Side-chain swaps in a minibinder against GemA

A methionine flanked by two serines sat among helices rich in arginine, glutamine and histidine at the modelled binding site on regulatory protein GemA from Rhodobacterales. An 88-residue minibinder was varied against this site, with each design compared to the best one so far, called the baseline. All structures were computed, and every statement about binding is a prediction drawn from the modelled interface, not a measurement.

Target sequence: MSKRALQRKIHVACGQLGYDQETRHDIQLAVTKKASMSDMTETDLKAVISRLEADGWTGSSTKGKRHKPAPRADLRYVHVLWTLLGDAEKLKSPGRDGLNAFVRSRFENKWQSVPFDIDSLRDAGQINDVTRALKDWCMREGIQTEMQKTPAKRRLLK

Starting binder sequence: SVREALRKIREEMQNYEGDGFLEKFKAVAKKHYDSLSEEEKEAFRNDPEHQVRNEFEDLYLSYLVREGLEPELDANEFYKAVMKAVEQ

In silico complex, binder last:
Amino acid sequence: MSKRALQRKIHVACGQLGYDQETRHDIQLAVTKKASMSDMTETDLKAVISRLEADGWTGSSTKGKRHKPAPRADLRYVHVLWTLLGDAEKLKSPGRDGLNAFVRSRFENKWQSVPFDIDSLRDAGQINDVTRALKDWCMREGIQTEMQKTPAKRRLLK
Amino acid sequence: SVREALRKIREEMQNYEGDGFLEKFKAVAKKHYDSLSEEEKEAFRNDPEHQVRNEFEDLYLSYLVREGLEPELDANEFYKAVMKAVEQ
């Protein structure tokens, strides 16, 4: 499949998974270490597609059958941020078990209960707390997240 | 500023449904590029934070998906074609 077809396919897949532009860019960065899709080779683009398939995208590989992927794009974004930290070698325990341990350690004294698995969270406020903690961690380590438009969405001064 | 020019380009192109997307995009981009100061034009051309590339890429690929079209150019070829037009 040509580069132009793969680029289009990534946009289709992200739309079907419910990923916005910020999430798509951060996935691309986590998988390829490249800031722009125009800098990606066919191998890079295929790696992004493979990651989207791992996130539950069922494109042409499930012809004639449709599953709803797990629907919470906000939880999937938590996993993307965790991947960015792991790829930058900032984590003792990368992967899902490490993420679950981080969430428990960080929030056990702040929430009434902490689920065993992050994907059991249903409260948007709790998911936002996790996202914010991970974005703040990325910022402290100099890890750029795409679409963190400079300061307007952070408590930065006008 | 470069950011403001990109917002204006997005405003005009994000819902474009007509034929000739590349030629329309060139015209819109040229219009807003020409309104920039020379310092801002240099920043637009050099694009050190990939802000222009990512915006052009997103608008182009989103158009193709929205309209159900197959691409004739990849994102890099599209970007270069537009930049060639704005720099003349």
């Amino acid at each position: 499949m040509s580069k132009r077809a793969l680029q289009r396919k990534i946009h289709v897949a992200c739309g079907q998974l419910g990923y916005d532009q910020e999430t798509r860019h951060d996935i691309q960065l986590a998988v390829t270490k490249k800031a722009s899709m125009s800098d990606m080779t066919e191998t890079d683009l295929k790696a992004v597609i493979s990651r989207l398939e791992a996130d539950g995208w069922t494109g042409s590989s499930t012809k004639g059958k449709r599953h709803k992927p797990a629907p919470r794009a906000d939880l999937r974004y938590v996993h993307v941020l965790w991947t960015l930290l792991g790829d930058a070698e900032k984590l003792k325990s990368p992967g899902r078990d490490g993420l679950n341990a981080f969430v428990r350690s960080r929030f056990e004294n702040k929430w009434q209960s902490v689920p065993f698995d992050i994907d059991s969270l249903r409260d948007a406020g709790q998911i936002n707390d996790v996202t914010r903690a991970l974005k703040d961690w990325c910022m402290r380590e100099g890890i750029q997240t795409e679409m963190q438009k400079t300061p307007a969405k952070r408590r930065l001064l006008k | 500023s470069v950011r403001e020019a990109l917002r204006k380009i997005r405003e005009e192109m994000q819902n474009y449904e007509g034929d000739g997307f590349l030629e329309k995009f060139k015209a819109v981009a040229k219009k807003h590029y020409d309104s920039l100061s020379e310092e801002e034009k240099e920043a637009f051309r050099n694009d050190p934070e990939h802000q222009v590339r990512n915006e052009f890429e997103d608008l182009y690929l989103s158009y193709l998906v929205r309209e159900g079209l197959e691409p004739e150019l990849d994102a890099n070829e599209f970007y270069k074609a537009v930049m060639k037009a704005v720099e003349q």

In the starting model, the binder met the target mainly through helix 4, the loop after it and the start of helix 5. On helix 4, Asp58 formed a salt bridge with target Arg24, and Leu61 and Val65 supplied nonpolar contacts. The backbones of binder Leu69, Pro71 and Ala75 made hydrogen bonds to target Arg8, Arg4 and Gln7, respectively.

1. Were the binder to take on Glu72Tyr/Asp74Gln, the predicted result would be a large loss of binding. Both residues lay in the loop before helix 5, where Glu72 grazed target Arg4 and Asp74 rested against it. The design could not be placed reliably on the target, so its new contacts were unknown. Removing two negative charges beside an arginine may have cost electrostatic attraction, and the bulky tyrosine may have disturbed the loop, but the effects of the two swaps could not be separated. The baseline was kept.

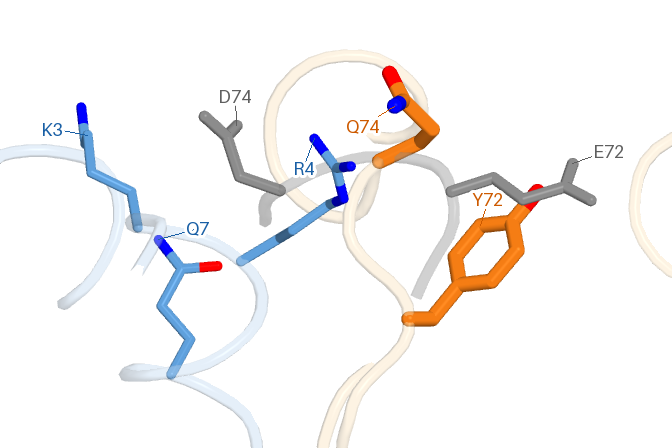
Glu72Tyr/Asp74Gln overlaid on the earlier pose near target Lys3, Arg4 and Gln7, with old side chains in gray, new ones in orange and target residues in blue. Only one of the repeated predictions is pictured each time, with dashes for its possible hydrogen bonds; the text follows the consensus of the predictions, so the two can differ.

2. Leu64Asp/Val65Tyr was flagged for a possible loss of affinity. Near the end of helix 4, Leu64 had only brushed target Arg8, while Val65 had sat against target Val12. No dependable model of the new complex emerged. A contact between two valines suits small nonpolar groups, so tyrosine may have been too large, although the charge introduced next door could equally have been responsible. Neither swap was carried forward.

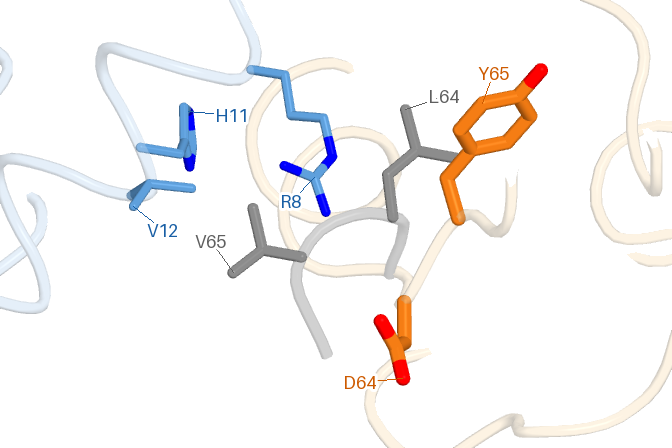
Leu64Asp/Val65Tyr superimposed on the earlier pose, with target Arg8, His11 and Val12.

3. Taken alone, the Arg10Ser variant was expected to bind about as tightly as the baseline. Arg10, on helix 1, had made a hydrogen bond to target Gln21, whereas the much shorter serine had no persistent contact with the target. Binder His50 also stopped resting on target Ala35. The arginine's bond therefore appeared dispensable, as exposed hydrogen bonds often are when water can replace either partner. With no gain predicted, Arg10 stayed.

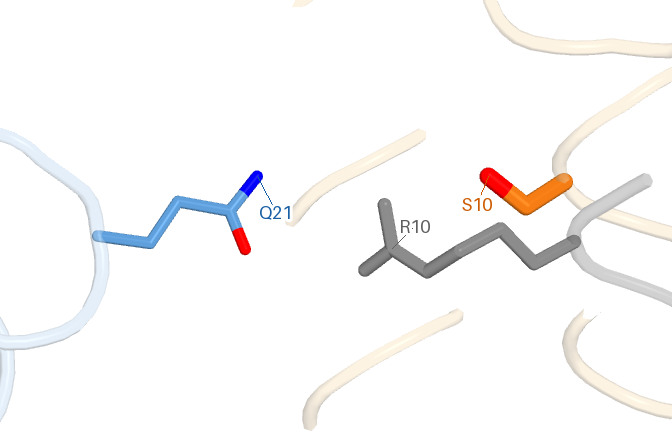
Arg10Ser shown with target Gln21.

4. In the model, Leu64Asp rendered the binder less sticky toward the target. The leucine's light touch on target Arg8 gave way to a complex with no well-defined arrangement. An aspartate near an arginine might seem attractive, but aspartate is a poor helix former and loses the nonpolar surface with which leucine may have supported the end of helix 4. This swap was enough to give a predicted loss like that of design 2, which left the effect of Val65Tyr unresolved. Leu64 was retained.

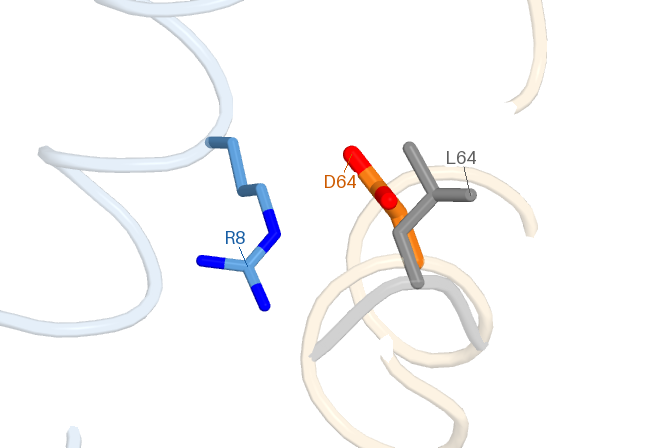
Leu64Asp placed on the earlier pose beside target Arg8.

5. Upon Leu61Phe, the complex was predicted to form far more readily. From the middle of helix 4, the leucine had contacted target Gln7, His11 and Met37, and the phenylalanine lay against Gln7, Arg8 and His11. Elsewhere on the binder, the Leu64 backbone gained a hydrogen bond to target Arg8, Pro71 settled against the same arginine, and Ala75 reached target Met37. A flat aromatic ring is well suited to lie against histidine and the long side chains of arginine and glutamine, and it probably seated the neighboring residues more closely as well. This design became the baseline.

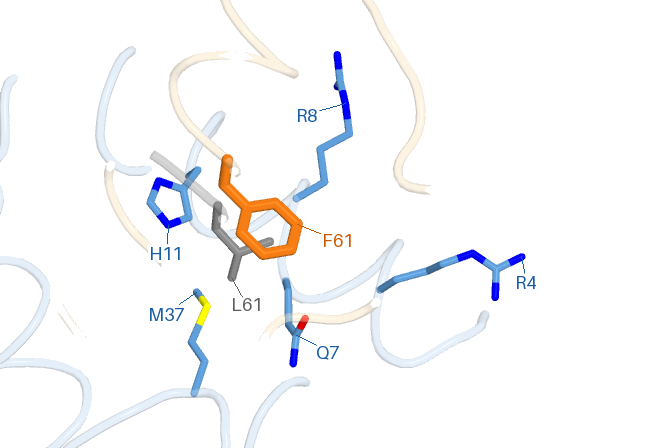
Leu61Phe among target Arg4, Gln7, Arg8, His11 and Met37.

6. The sequence containing Ala75Leu was predicted to bind the target more loosely. At the start of helix 5, Ala75 had made a backbone hydrogen bond to target Gln7 and touched Met37. Leucine kept both interactions and added contact with target Ser38, while binder Glu57 gained a hydrogen bond and packing with target His11. However, hydrogen bonds were lost from binder His50 to target Ser36, from Asn54 to the target Ala35 backbone, and from Glu57 to the target Met37 backbone. The larger side chain seemed to shift the binder away from these polar partners, and Ala75 was kept.

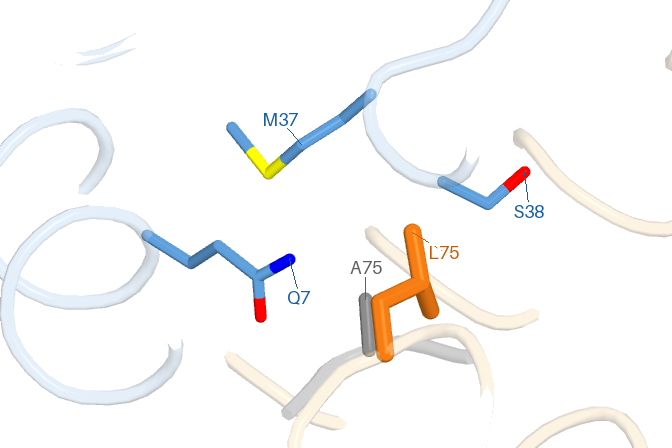
Ala75Leu next to target Gln7, Met37 and Ser38.

7. With Phe61Asn, the expected result was a large loss of binding. The ring had covered target Gln7, Arg8 and His11, and without it the position of the binder became uncertain. Asparagine is small and polar, and it probably could not fill the space or repay the cost of shedding its water. Across the three residues tried here, the predictions placed phenylalanine above leucine and pointed to asparagine as a poor fit, consistent with a need for broad nonpolar surface. Phe61 remained.

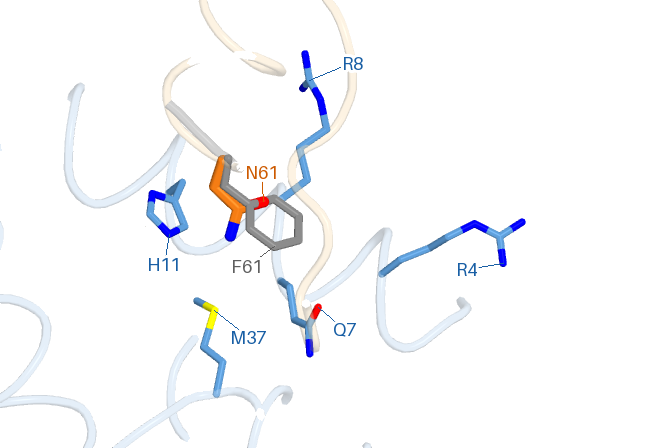
Phe61Asn overlaid on the earlier pose, with target Arg4, Gln7, Arg8, His11 and Met37.

8. His50Arg was marked as a possible gain in affinity. In the loop before helix 4, the histidine had touched target Ala35 and made a hydrogen bond to Ser36. Arginine gave up that bond but lay along target Ala35, Ser36 and Asp39 and formed a salt bridge with Asp39. Binder Glu57 also gained a hydrogen bond to target Ser36, and Asp74 came against target Lys3. The longer, positively charged side chain probably helped by reaching an acidic group that histidine had left unused. The swap was adopted into the baseline.

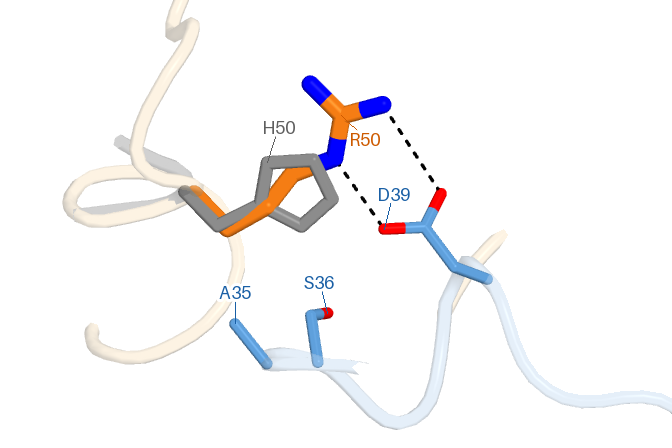
His50Arg with target Ala35, Ser36 and Asp39, the old binder superimposed on the new pose.

9. On its own, the Leu69Gly variant was predicted to bind much less tightly than the baseline. Position 69, in the loop after helix 4, made a backbone hydrogen bond to target Arg8 with either residue. Binder Val65 lost its contact with that arginine, and Phe61 gained one with target Met37. These modest changes did not account for the size of the effect. One possibility was that the leucine side chain braced the loop and that glycine left it too flexible. The swap was discarded.

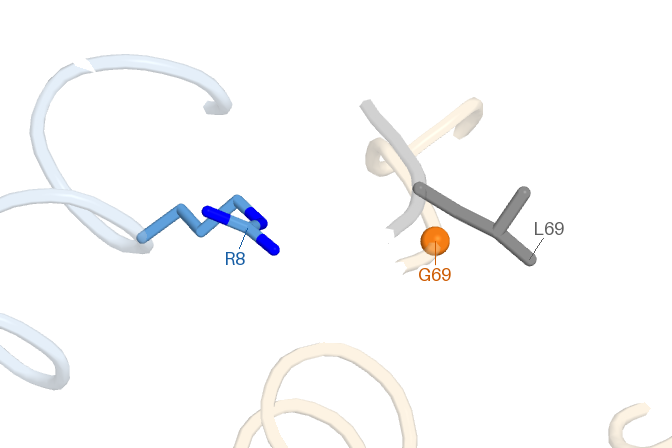
Leu69Gly beside target Arg8.

10. Glu57Tyr/Leu64Ile made the binder far less sticky toward the target in the calculations. On helix 4, Glu57 had rested on target Met37 and made hydrogen bonds to its backbone and to Ser36, while the Leu64 backbone had bonded to target Arg8. The design yielded no trustworthy bound structure. Tyrosine may have crowded the Met37 region, or the branched isoleucine may have fitted the helix less well, and neither swap was tested alone. The baseline was unchanged.

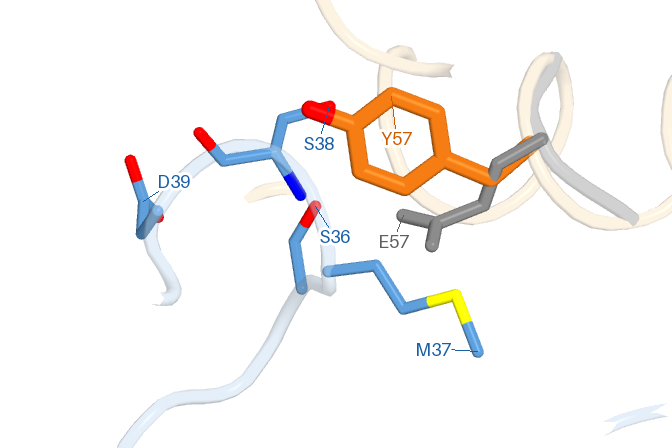
Glu57Tyr laid over the earlier pose near target Ser36, Met37, Ser38 and Asp39.

11. After Glu57Ser/Glu72Gln, the modelled complex formed more readily. Serine gave up the hydrogen bonds of Glu57 and only skimmed target His11 and Met37, while Gln72 brushed target Arg4 much as the glutamate had. The gains came elsewhere: binder Asn54 made a hydrogen bond to target Ser36, Phe61 contacted target Met37, and Ala75 contacted target Ser38. A smaller residue at 57 may have let its neighbors close in, although the benefit could not be assigned to either swap alone. Both entered the baseline.

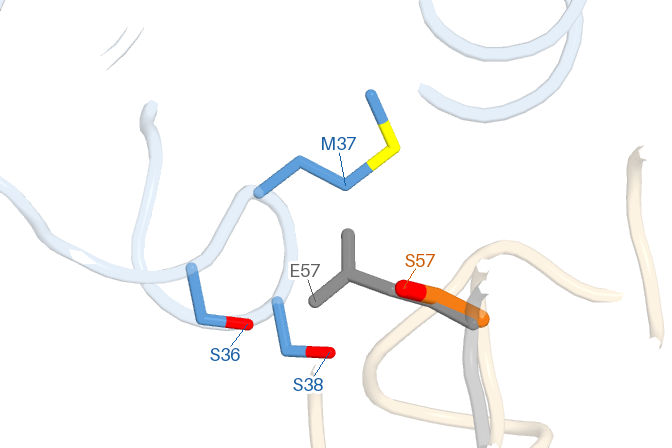
Glu57Ser with target Ser36, Met37 and Ser38.

12. The sequence carrying Asn54Asp/Gln72Glu was expected to bind more loosely. Asn54, on helix 4, had lain against target His25 and Ser36 and made hydrogen bonds to Ser36 and the Ala35 backbone. Aspartate instead made a hydrogen bond to target Gln21 and a salt bridge with Arg24, but it also approached the like charge of target Glu146. Binder Asp58 lost its hydrogen bond to target His25, and the restored Glu72 still made only slight contact with target Arg4. The new salt bridge apparently did not offset the losses, and neither swap was kept.

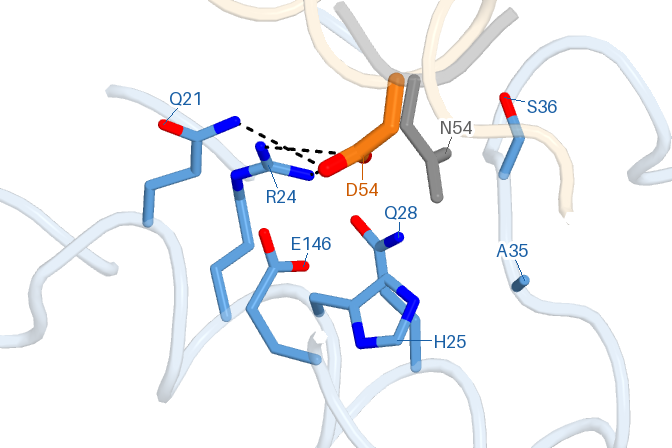
Asn54Asp surrounded by target Gln21, Arg24, His25, Gln28, Ala35, Ser36 and Glu146.

13. If the binder took on Pro48Glu, a large loss of binding was predicted to follow. Pro48, in the loop before helix 4, had no lasting contact with the target, yet the variant could not be positioned with any certainty. Contacts thus offered no explanation. Because proline restricts the backbone, it may have held this loop in the shape that presented binder Arg50 and Asn54. Pro48 was retained.

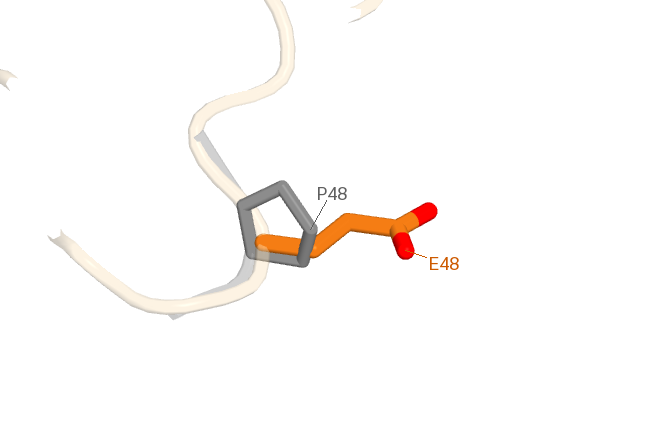
Pro48Glu overlaid on the earlier pose, with no target residue near enough to be drawn.

14. Asn54Asp alone raised a flag for a possible large loss of affinity. The asparagine's packing and hydrogen bonds were reduced to glancing contact with target Ala35 and Ser36. Asparagine can donate a hydrogen bond to a backbone carbonyl and aspartate cannot, which could explain why position 54 lost its bond to target Ala35 both here and in design 12. It was unclear why that design, which also had Glu72, fared less poorly. The baseline kept Asn54.

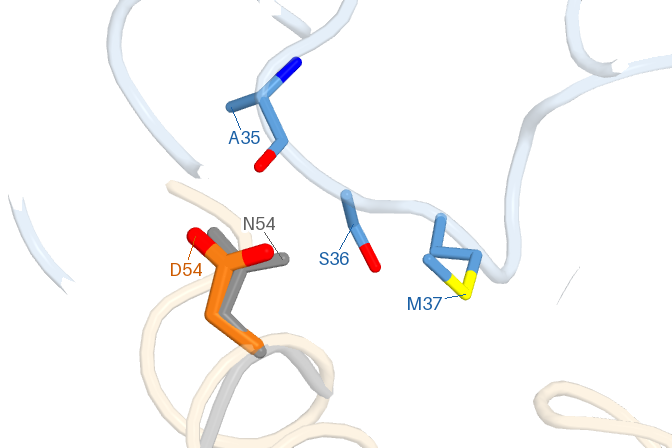
Asn54Asp near target Ala35, Ser36 and Met37, with the old binder laid onto the new pose.

15. Taken by itself, the Gly68Leu variant was computed to bind far less tightly than the baseline. Gly68 lay in the loop after helix 4, just within reach of target Arg8, and the leucine variant had no reliable placement. Glycine at the end of a helix often adopts backbone angles that other residues tolerate poorly. Leucine may therefore have distorted the turn between binder residues 64 and 69, whose backbones both bonded to that arginine. Gly68 stayed.

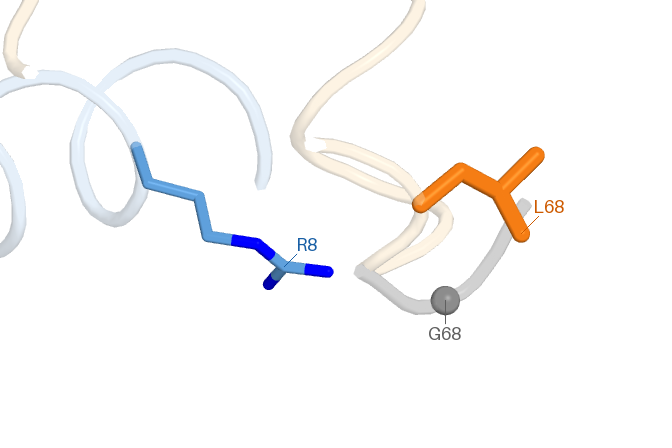
Gly68Leu superimposed on the earlier pose next to target Arg8.

16. As modelled, Glu49Leu left the binder much less sticky toward the target. Glu49, in the loop before helix 4, had made only marginal contact with target Ala35 and Gln144, and the variant's bound arrangement was unresolved. Such slight contacts did not explain the result, although a nonpolar side chain at a probably exposed position may have unsettled the loop. The swap was not adopted.

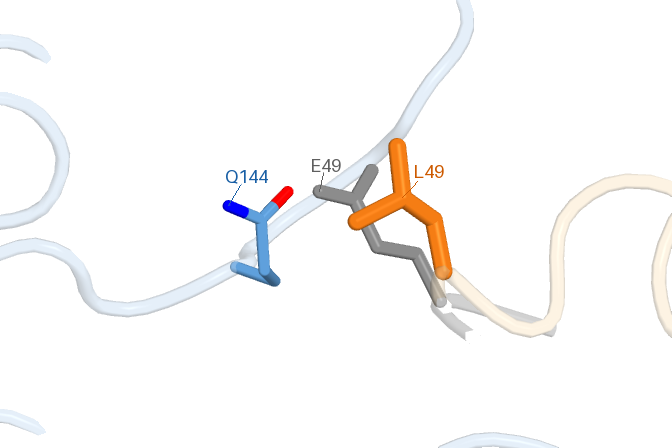
Glu49Leu placed on the earlier pose near target Gln144.

The best design overall was design 11, which carried His50Arg/Glu57Ser/Leu61Phe/Glu72Gln. Its interface was modelled with confidence, and its predicted binding was far better than that of the starting binder.

Final binder sequence: SVREALRKIREEMQNYEGDGFLEKFKAVAKKHYDSLSEEEKEAFRNDPERQVRNEFSDLYFSYLVREGLEPQLDANEFYKAVMKAVEQ

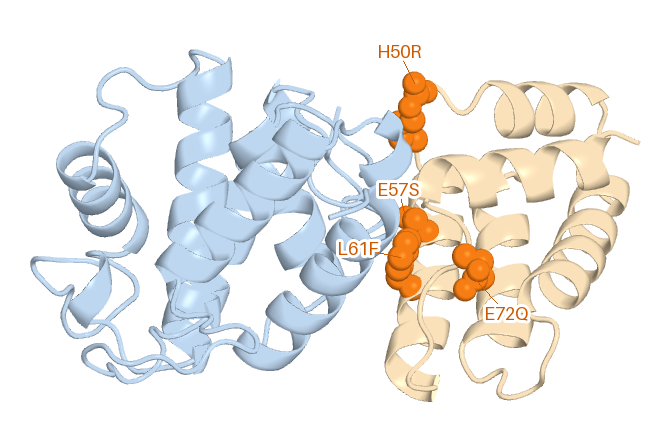
The whole final complex, with the target in pale blue, the binder in pale orange and the side chains that differ from the start as orange spheres.

For this target, the predictions favored an aromatic ring at binder position 61, lying against target Gln7, Arg8, His11 and Met37. They also favored a long positive side chain at 50 to reach target Asp39, and a neutral amide at 54 to bond with target Ala35 and Ser36. Alanine was preferred to leucine at 75, and serine at 57 was favored in combination with glutamine at 72. Binder Asp58 paired with target Arg24, Val65 met target Arg8 and Val12, and the backbone at 64, 69, 71 and 75 bonded to target Arg8, Arg4 and Gln7, although the value of these contacts was not tested separately. Arg10 appeared to matter little.

The predictions argued against a small polar residue at 61, aspartate at 54 or 64, and added bulk at 75. The paired swaps that put tyrosine at 57, 65 or 72 were also disfavored. Finally, the predictions favored keeping binder Pro48, Glu49, Gly68 and Leu69, loop residues whose side chains offered the target little but may have held the contacting parts of the binder in place.